# Reviewing a minibinder against Ignicoccus RecB

The starting design is an 80-residue minibinder that lays a short strand alongside a strand of its target, the recombinase RecB from Ignicoccus. The target sequence may represent a single domain.

Target: MKVYLVAHAPSSVQRLEDFAKLAFNLDLVDVLVVTKPSGVAAQVGLPEISKMAYKLDKKLVVLPDIDDAVELLKPDKVYTVSHDYGRRVRELEKADSVMIVVGLSDPGLTKTEAQKGEAIYPDGTSGDIGPIAAVSILLSGLGK

Starting binder: GKRERRIKFAAGLAYLMLELGESEEEAEEILKEKFSEEELEEIFDLAEEIAEKGEEDFDVEFYIVLAVSLENIKELLDMI

Computed backbone of the complex, before any changes:
Amino acid sequence: MKVYLVAHAPSSVQRLEDFAKLAFNLDLVDVLVVTKPSGVAAQVGLPEISKMAYKLDKKLVVLPDIDDAVELLKPDKVYTVSHDYGRRVRELEKADSVMIVVGLSDPGLTKTEAQKGEAIYPDGTSGDIGPIAAVSILLSGLGK
Amino acid sequence: GKRERRIKFAAGLAYLMLELGESEEEAEEILKEKFSEEELEEIFDLAEEIAEKGEEDFDVEFYIVLAVSLENIKELLDMI
């Protein structure tokens, strides 16, 4: 099974680096894709996470937008992580390839972006727990 | 569309293979399993354009691939 993590529109260097640390240190994750990077997150953050990927022998791909990731990688299943729009789930359906899209901007994914996959959020949460915690819980439930 | 995205991604892979010291013939041998002769011509033309302008000077039209080894490049190629 292949797992593609898509980090969309990172709003800060710190958010991007923290998410890359998660993605590159989870054995389940095959590729980190960063989509629509801009500003200082791109100028400072991408070089930093590129060094991390190099040191850990991991794959990093940078693409213009979520649609480019979906069309290029052709995952069997696309999930979008959204507190506002996601169905609450305890487990995710296993597939040969699974893409998980998360917004690293302050508002998270827009409604249109969330609709690019099956919108989900971890069950048992009373509020927004942030992208790293949400992805971590959801990945622990993959294939259960 | 889909064809254009695959060609752009493959051009990024081709550029990276050349930067790692592979010859054009070696890079073509790897890519020809996934691409036609016509597509390979487009891929290497675009890879040459990337090399002339540099990755940092391109807009979002060019896909950036940061696979740091030939093995990672081959794995990324298998994903598309």

The backbones of binder Ile64 and Leu66 hydrogen-bond to target Val62 and Leu60. Binder Phe9, Leu76, Met79 and Ile80 cover a hydrophobic patch that includes target Val31, Val61 and Leu72. Salt bridges join binder Arg5 to target Asp68 and binder Glu75 to target Lys59.

Every structure and binding outcome here comes from computation rather than experiment. Each variant is made from the best design so far and compared with it, and all replacements are in the binder.

## Leu66Gln

For Leu66Gln, the prediction is much better binding. This strand position keeps its backbone hydrogen bond to target Leu60 but loses its packing there. Binder Asn72 gains a hydrogen bond to the target Asp57 backbone, while binder Tyr63 and Leu76 lose contact with target Leu72 and Val31, respectively. These shifts do not readily explain so large a gain. Gln66 is carried forward.

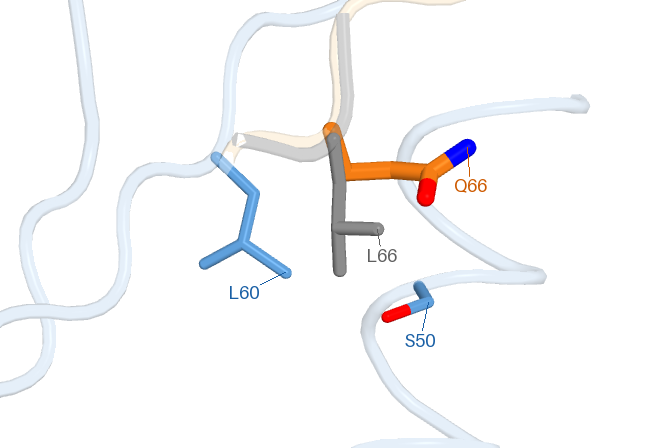
Leu66Gln beside target Ser50 and Leu60, with the old side chain gray, the new one orange and target residues blue. Throughout, dashed lines are the polar contacts of just the one model drawn; the text goes by what most predictions agree on, which may be fewer bonds.

## Leu76Gln

Leu76Gln is expected to weaken binding greatly. The leucine, in the binder's fourth helix, rests against target Lys59, and with glutamine the complex cannot be modelled reliably. A polar amide is probably costly beside the hydrocarbon stem of that lysine and the nearby valines. Leu76 stays.

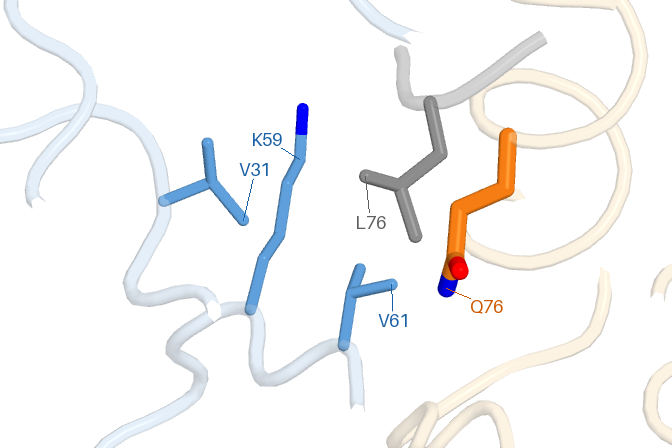
Leu76Gln with target Val31, Lys59 and Val61.

## Val68Gly

After Val68Gly, the binder is predicted to hold the target far more tightly. The loop gives up valine's contact with target Tyr54, and the backbones of binder Gly68 and Ser69 now hydrogen-bond to target Asp57. Binder Gln66 reaches target Ser50 and Tyr54, although binder Tyr63 loses its bond to target Asp68. Glycine's small size and backbone freedom plausibly let the loop settle closer. Gly68 is kept.

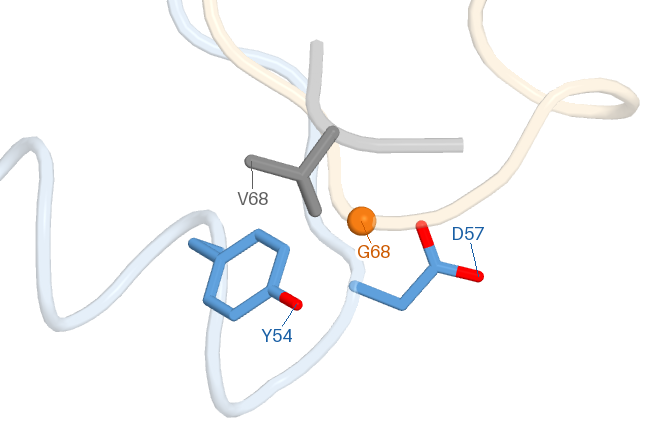
Val68Gly with target Tyr54 and Asp57.

## Tyr63Trp

With Tyr63Trp, modelled affinity is lowered. The tyrosine, just before the binder's strand, lies against target Leu63 and Pro64, whereas tryptophan only grazes target Val62. Neighbouring binder Ile64 also loses its packing against Val62. The larger ring may fit poorly and disturb the strand, so Tyr63 remains.

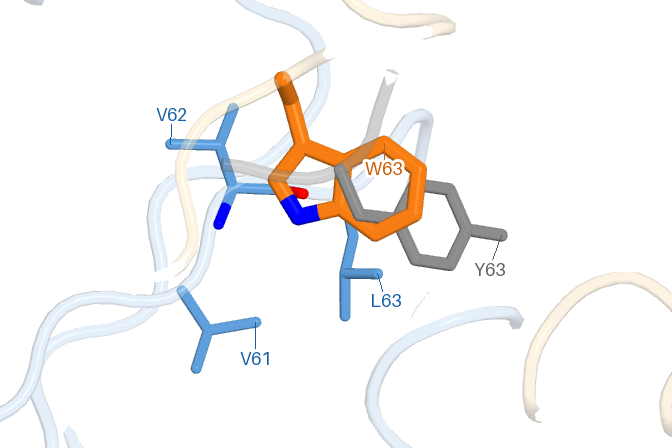
Tyr63Trp near target Val61, Val62 and Leu63, with the old binder laid onto the new pose.

## Arg5Lys, Val60Phe, Met79Asn and Ile80Met

The variant with Arg5Lys, Val60Phe, Met79Asn and Ile80Met loses predicted affinity. Binder Lys5 forms salt bridges with target Asp68 and Glu71, and binder Phe60 meets target Pro37. However, Asn79 trades methionine's contacts with target Tyr4, Val31 and Lys59 for a backbone hydrogen bond to target Lys74, and Met80 only brushes target Leu72. Thinner hydrophobic cover is a possible cause, but no replacement is isolated. None is kept.

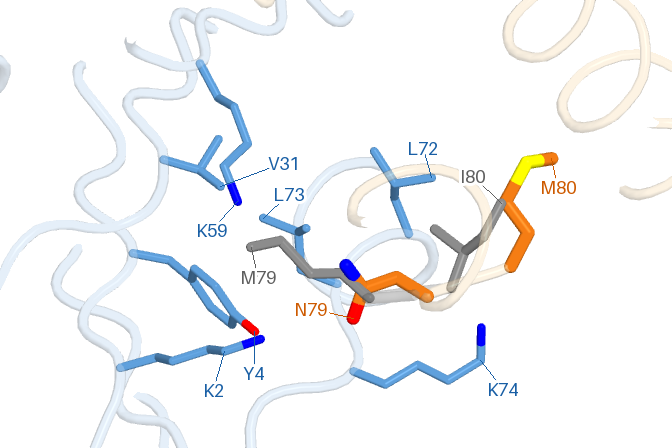
Met79Asn and Ile80Met near target Tyr4, Val31, Lys59, Leu72, Leu73 and Lys74.

## Leu16Ala, Leu20Ile, Glu55Val and Phe58Tyr

Together, Leu16Ala, Leu20Ile, Glu55Val and Phe58Tyr produce tighter computed binding. In the first helix, position 16 has no stable target contact either way, and Ile20 retains leucine's contact with target Tyr54. In the binder's loop, Val55 covers target Leu46 and Pro47, where glutamate made no lasting contact. Binder Tyr58 leaves Pro47, keeps Leu46 and reaches target Pro37, Ala42 and Val62. Broader cover of this nonpolar surface may explain the gain, though the credit cannot be divided. All four go forward.

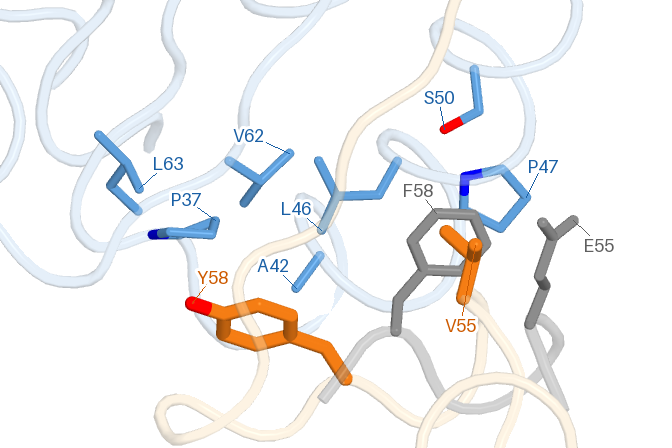
Phe58Tyr and Glu55Val near target Pro37, Ala42, Leu46, Pro47 and Val62.

## Ile64Phe

For Ile64Phe, the prediction is no real difference. The strand residue keeps its backbone bond and packing with target Val62, and the ring extends to target Ser50. Binder Gln66 and Tyr63 regain hydrogen bonds to target Ser50 and Asp68, while binder Tyr58 loses target Ala42. The added contacts bring no clear benefit, and Ile64 stays.

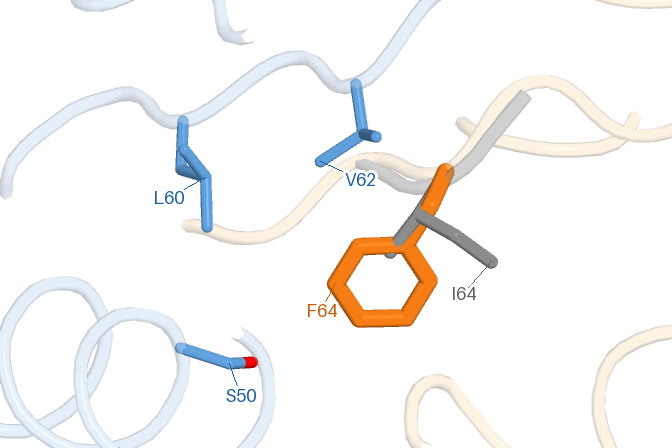
Ile64Phe with target Ser50, Leu60 and Val62.

## Ile20Ala, Tyr63Ser, Ala67Asn and Met79Ala

Combining Ile20Ala, Tyr63Ser, Ala67Asn and Met79Ala is expected to weaken binding severely, and no dependable bound arrangement emerges. Three replacements shrink side chains that touched the target: Ile20 at Tyr54, Tyr63 at Leu63, Pro64 and Leu72, and Met79 at Tyr4 and Leu73. The fourth enlarges a loop residue close to target Ala53 and Asp57. Lost packing or crowding could be responsible, and the set is dropped.

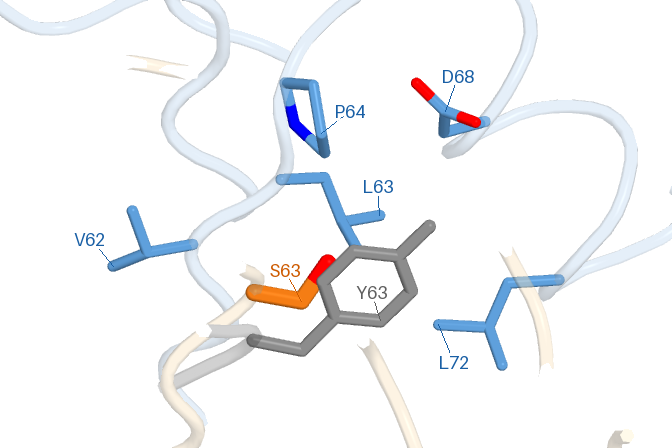
Tyr63Ser near target Leu63, Pro64, Asp68 and Leu72.

## Leu46Ile

After Leu46Ile, the binder is predicted to hold on about as tightly as the best design so far. Neither side chain at this third-helix position makes a persistent target contact, which fits a neutral result. The binder keeps Leu46.

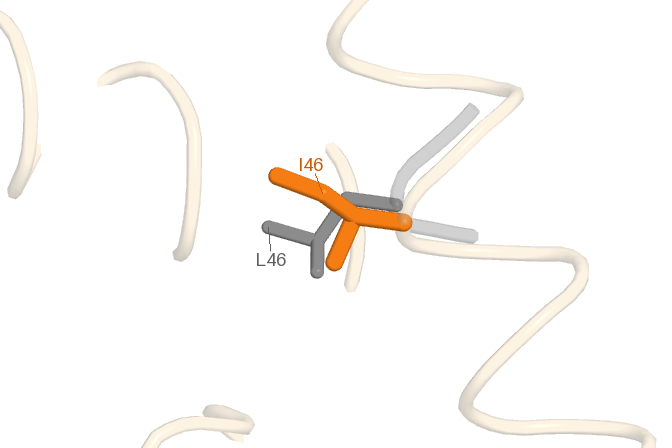
Leu46Ile, with no target residue close enough to be drawn.

## Glu19Lys, Phe62Leu, Tyr63Thr and Met79Leu

With Glu19Lys, Phe62Leu, Tyr63Thr and Met79Leu, modelled affinity is neither raised nor lowered. Binder positions 19 and 62 remain marginal to target Tyr54 and Val62. Thr63 retains only target Leu63, and Leu79 exchanges target Tyr4 for Leu72 while keeping Leu73. Binder Arg5 shifts its salt bridge from target Asp68 to Glu71. These positions appear to allow some variety, although opposing effects could cancel. The set is not adopted.

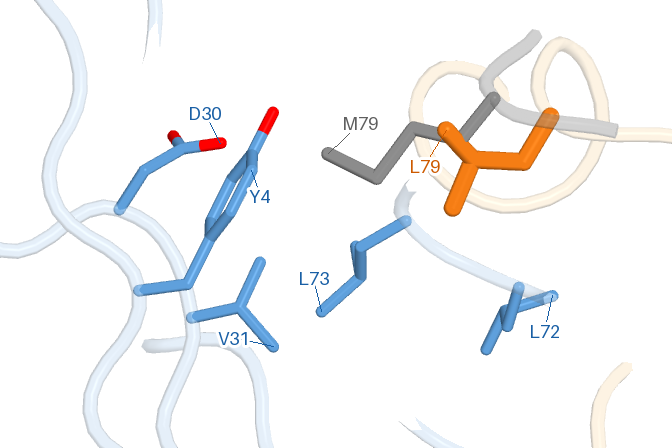
Met79Leu near target Tyr4, Val31, Leu72 and Leu73.

## Val60Gly and Ile64Phe

The variant with Val60Gly and Ile64Phe gains predicted affinity. Gly60 gives up most of valine's contact with target Pro64, and Phe64 again spans target Ser50 and Val62. The Gln66 and Tyr63 hydrogen bonds seen with Ile64Phe alone return, and binder Tyr58 adds one to the target Leu63 backbone.

Since Ile64Phe alone is neutral in the same design, glycine makes the difference here, perhaps by letting the loop reposition Tyr58. Whether it would help without phenylalanine is untested. Both are kept.

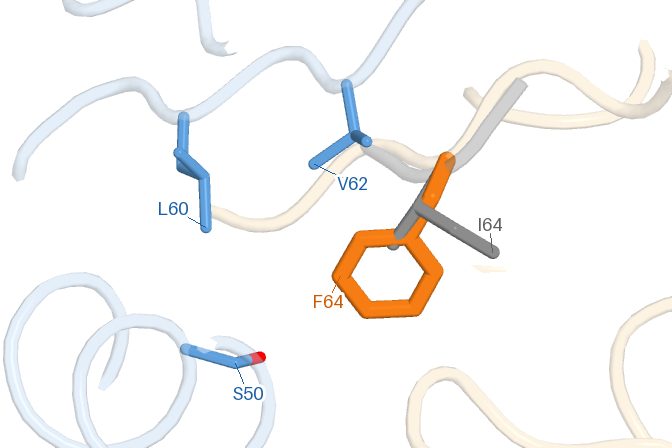
Ile64Phe beside target Ser50, Leu60 and Val62.

## Glu56Thr, Tyr58Ile, Phe64Tyr and Leu76His

Together, Glu56Thr, Tyr58Ile, Phe64Tyr and Leu76His produce far looser computed binding, with no trustworthy model of the complex. Binder Glu56 was peripheral, but Tyr58Ile removes a ring and its hydrogen-bonding hydroxyl, and Phe64Tyr adds a hydroxyl near target Ser50 and Val62. Leu76His puts a polar ring where leucine met target Val31, Lys59 and Val61. That echoes Leu76Gln, without proving that histidine is the cause. All four are discarded.

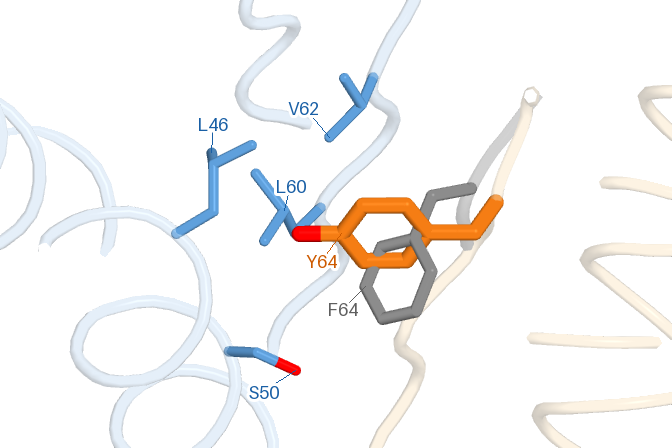
Phe64Tyr near target Leu46, Ser50, Leu60 and Val62.

## Gln66Ser

For Gln66Ser, the prediction is essentially unchanged binding. Serine keeps the backbone pairing with target Leu60 and hydrogen-bonds to both the side chain and backbone of target Ser50. It loses glutamine's reach to target Ala53 and Tyr54 but rests against Leu60. Polarity may matter more than length here. Gln66 remains.

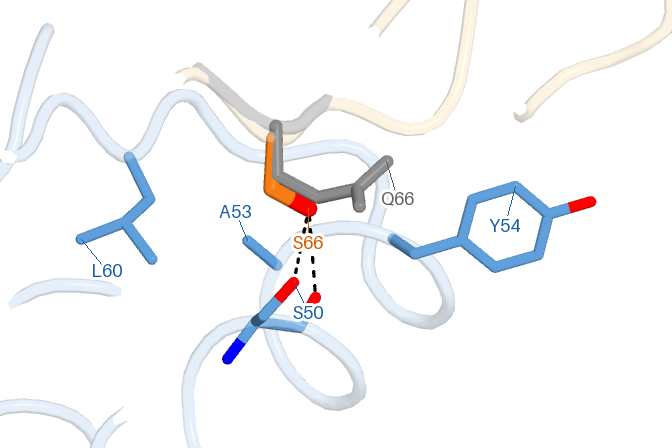
Gln66Ser with target Ser50, Ala53, Tyr54 and Leu60.

## Val55Glu, Phe64Ile, Val65Ile and Gln66Ile

Combining Val55Glu, Phe64Ile, Val65Ile and Gln66Ile is expected to weaken binding. Binder Glu55 leaves target Leu46 and Pro47 for a hydrogen bond to target Ser50. Ile64 no longer reaches that serine, and Ile66 touches it but cannot bond to it. Ile65 adds contact with target Val61, but binder Tyr58 and Gly68 lose their hydrogen bonds. With several earlier changes undone at once, the cause is unresolved, and none is kept.

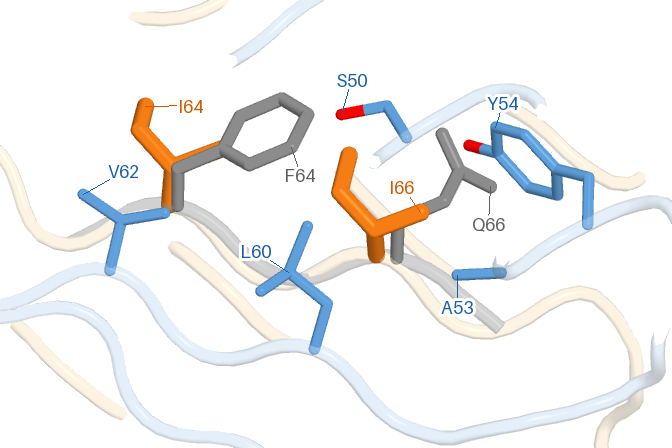
Gln66Ile and Phe64Ile near target Ser50, Tyr54, Leu60 and Val62.

## Phe64Ala

After Phe64Ala, the binder is predicted to hold the target more loosely. Alanine preserves the backbone bond and contact with target Val62 but falls short of target Ser50, and binder Gln66 loses its hydrogen bond to that serine. A methyl group probably leaves this site underfilled. Phe64 stays.

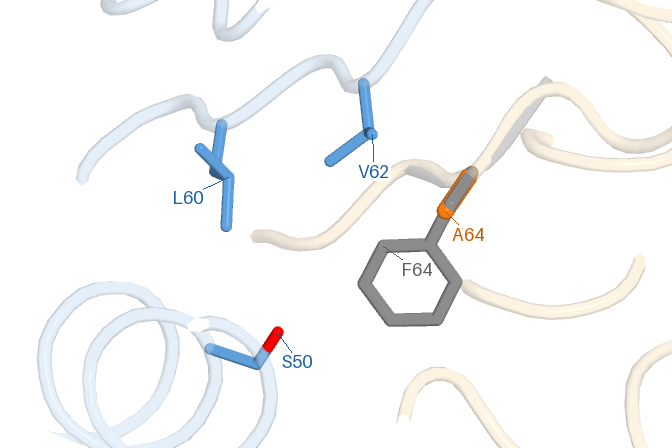
Phe64Ala with target Ser50, Leu60 and Val62.

## Arg5Lys and Tyr63Ser

With Arg5Lys and Tyr63Ser, modelled affinity stays about level. Binder Lys5 forms salt bridges with target Asp68 and Glu71, where arginine bridged only to Asp68. Ser63 loses tyrosine's packing and its hydrogen bond to Asp68. The lysine may compensate, or the ring may simply be dispensable. Neither replacement is adopted.

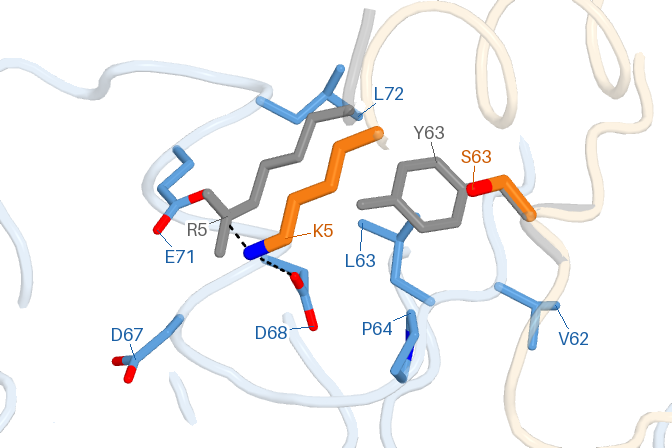
Tyr63Ser and Arg5Lys near target Leu63, Pro64, Asp68, Glu71 and Leu72.

## The resulting design

The best design overall carries Leu16Ala, Leu20Ile, Glu55Val, Phe58Tyr, Val60Gly, Ile64Phe, Leu66Gln and Val68Gly. Its interface is modelled with confidence, and it is predicted to bind far better than the starting design.

Final binder: GKRERRIKFAAGLAYAMLEIGESEEEAEEILKEKFSEEELEEIFDLAEEIAEKGVEDYDGEFYFVQAGSLENIKELLDMI

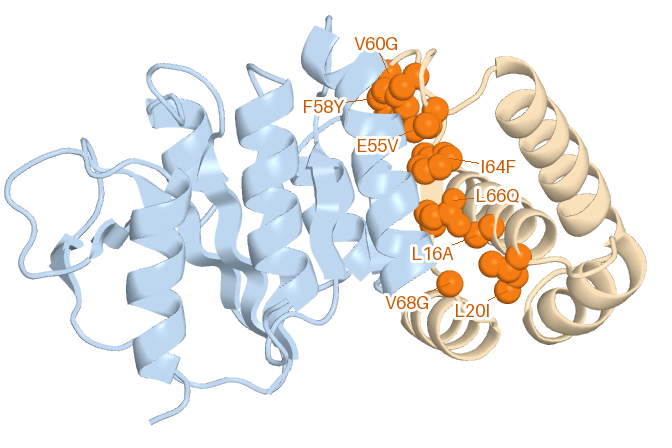
The whole final complex, with the target pale blue, the binder pale orange and side chains that differ from the start as orange spheres.

## What this target wants

The predictions favor a binder strand paired with target Leu60 and Val62. Binder position 64 suits a substantial hydrophobic side chain, with phenylalanine preferred to alanine. Position 66 suits glutamine or serine, which can hydrogen-bond to target Ser50. Glycine is favored at 68, where the loop backbone meets target Asp57, and at 60 when paired with Phe64.

On one flank, the predictions favor leucine at binder position 76, against target Val31, Lys59 and Val61. On the other, Val55 and Tyr58 cover the surface around target Leu46, though their support comes only from grouped replacements. Both arginine and lysine at binder position 5 form salt bridges in the acidic patch at target Asp68 and Glu71. Binder position 63 tolerates serine or threonine in some combinations.

The clearest things to avoid, according to the predictions, are glutamine at 76, leucine at 66, valine at 68, tryptophan at 63 and alanine at 64. More tentatively, avoid other polar residues at 76 and small or polar ones at 79.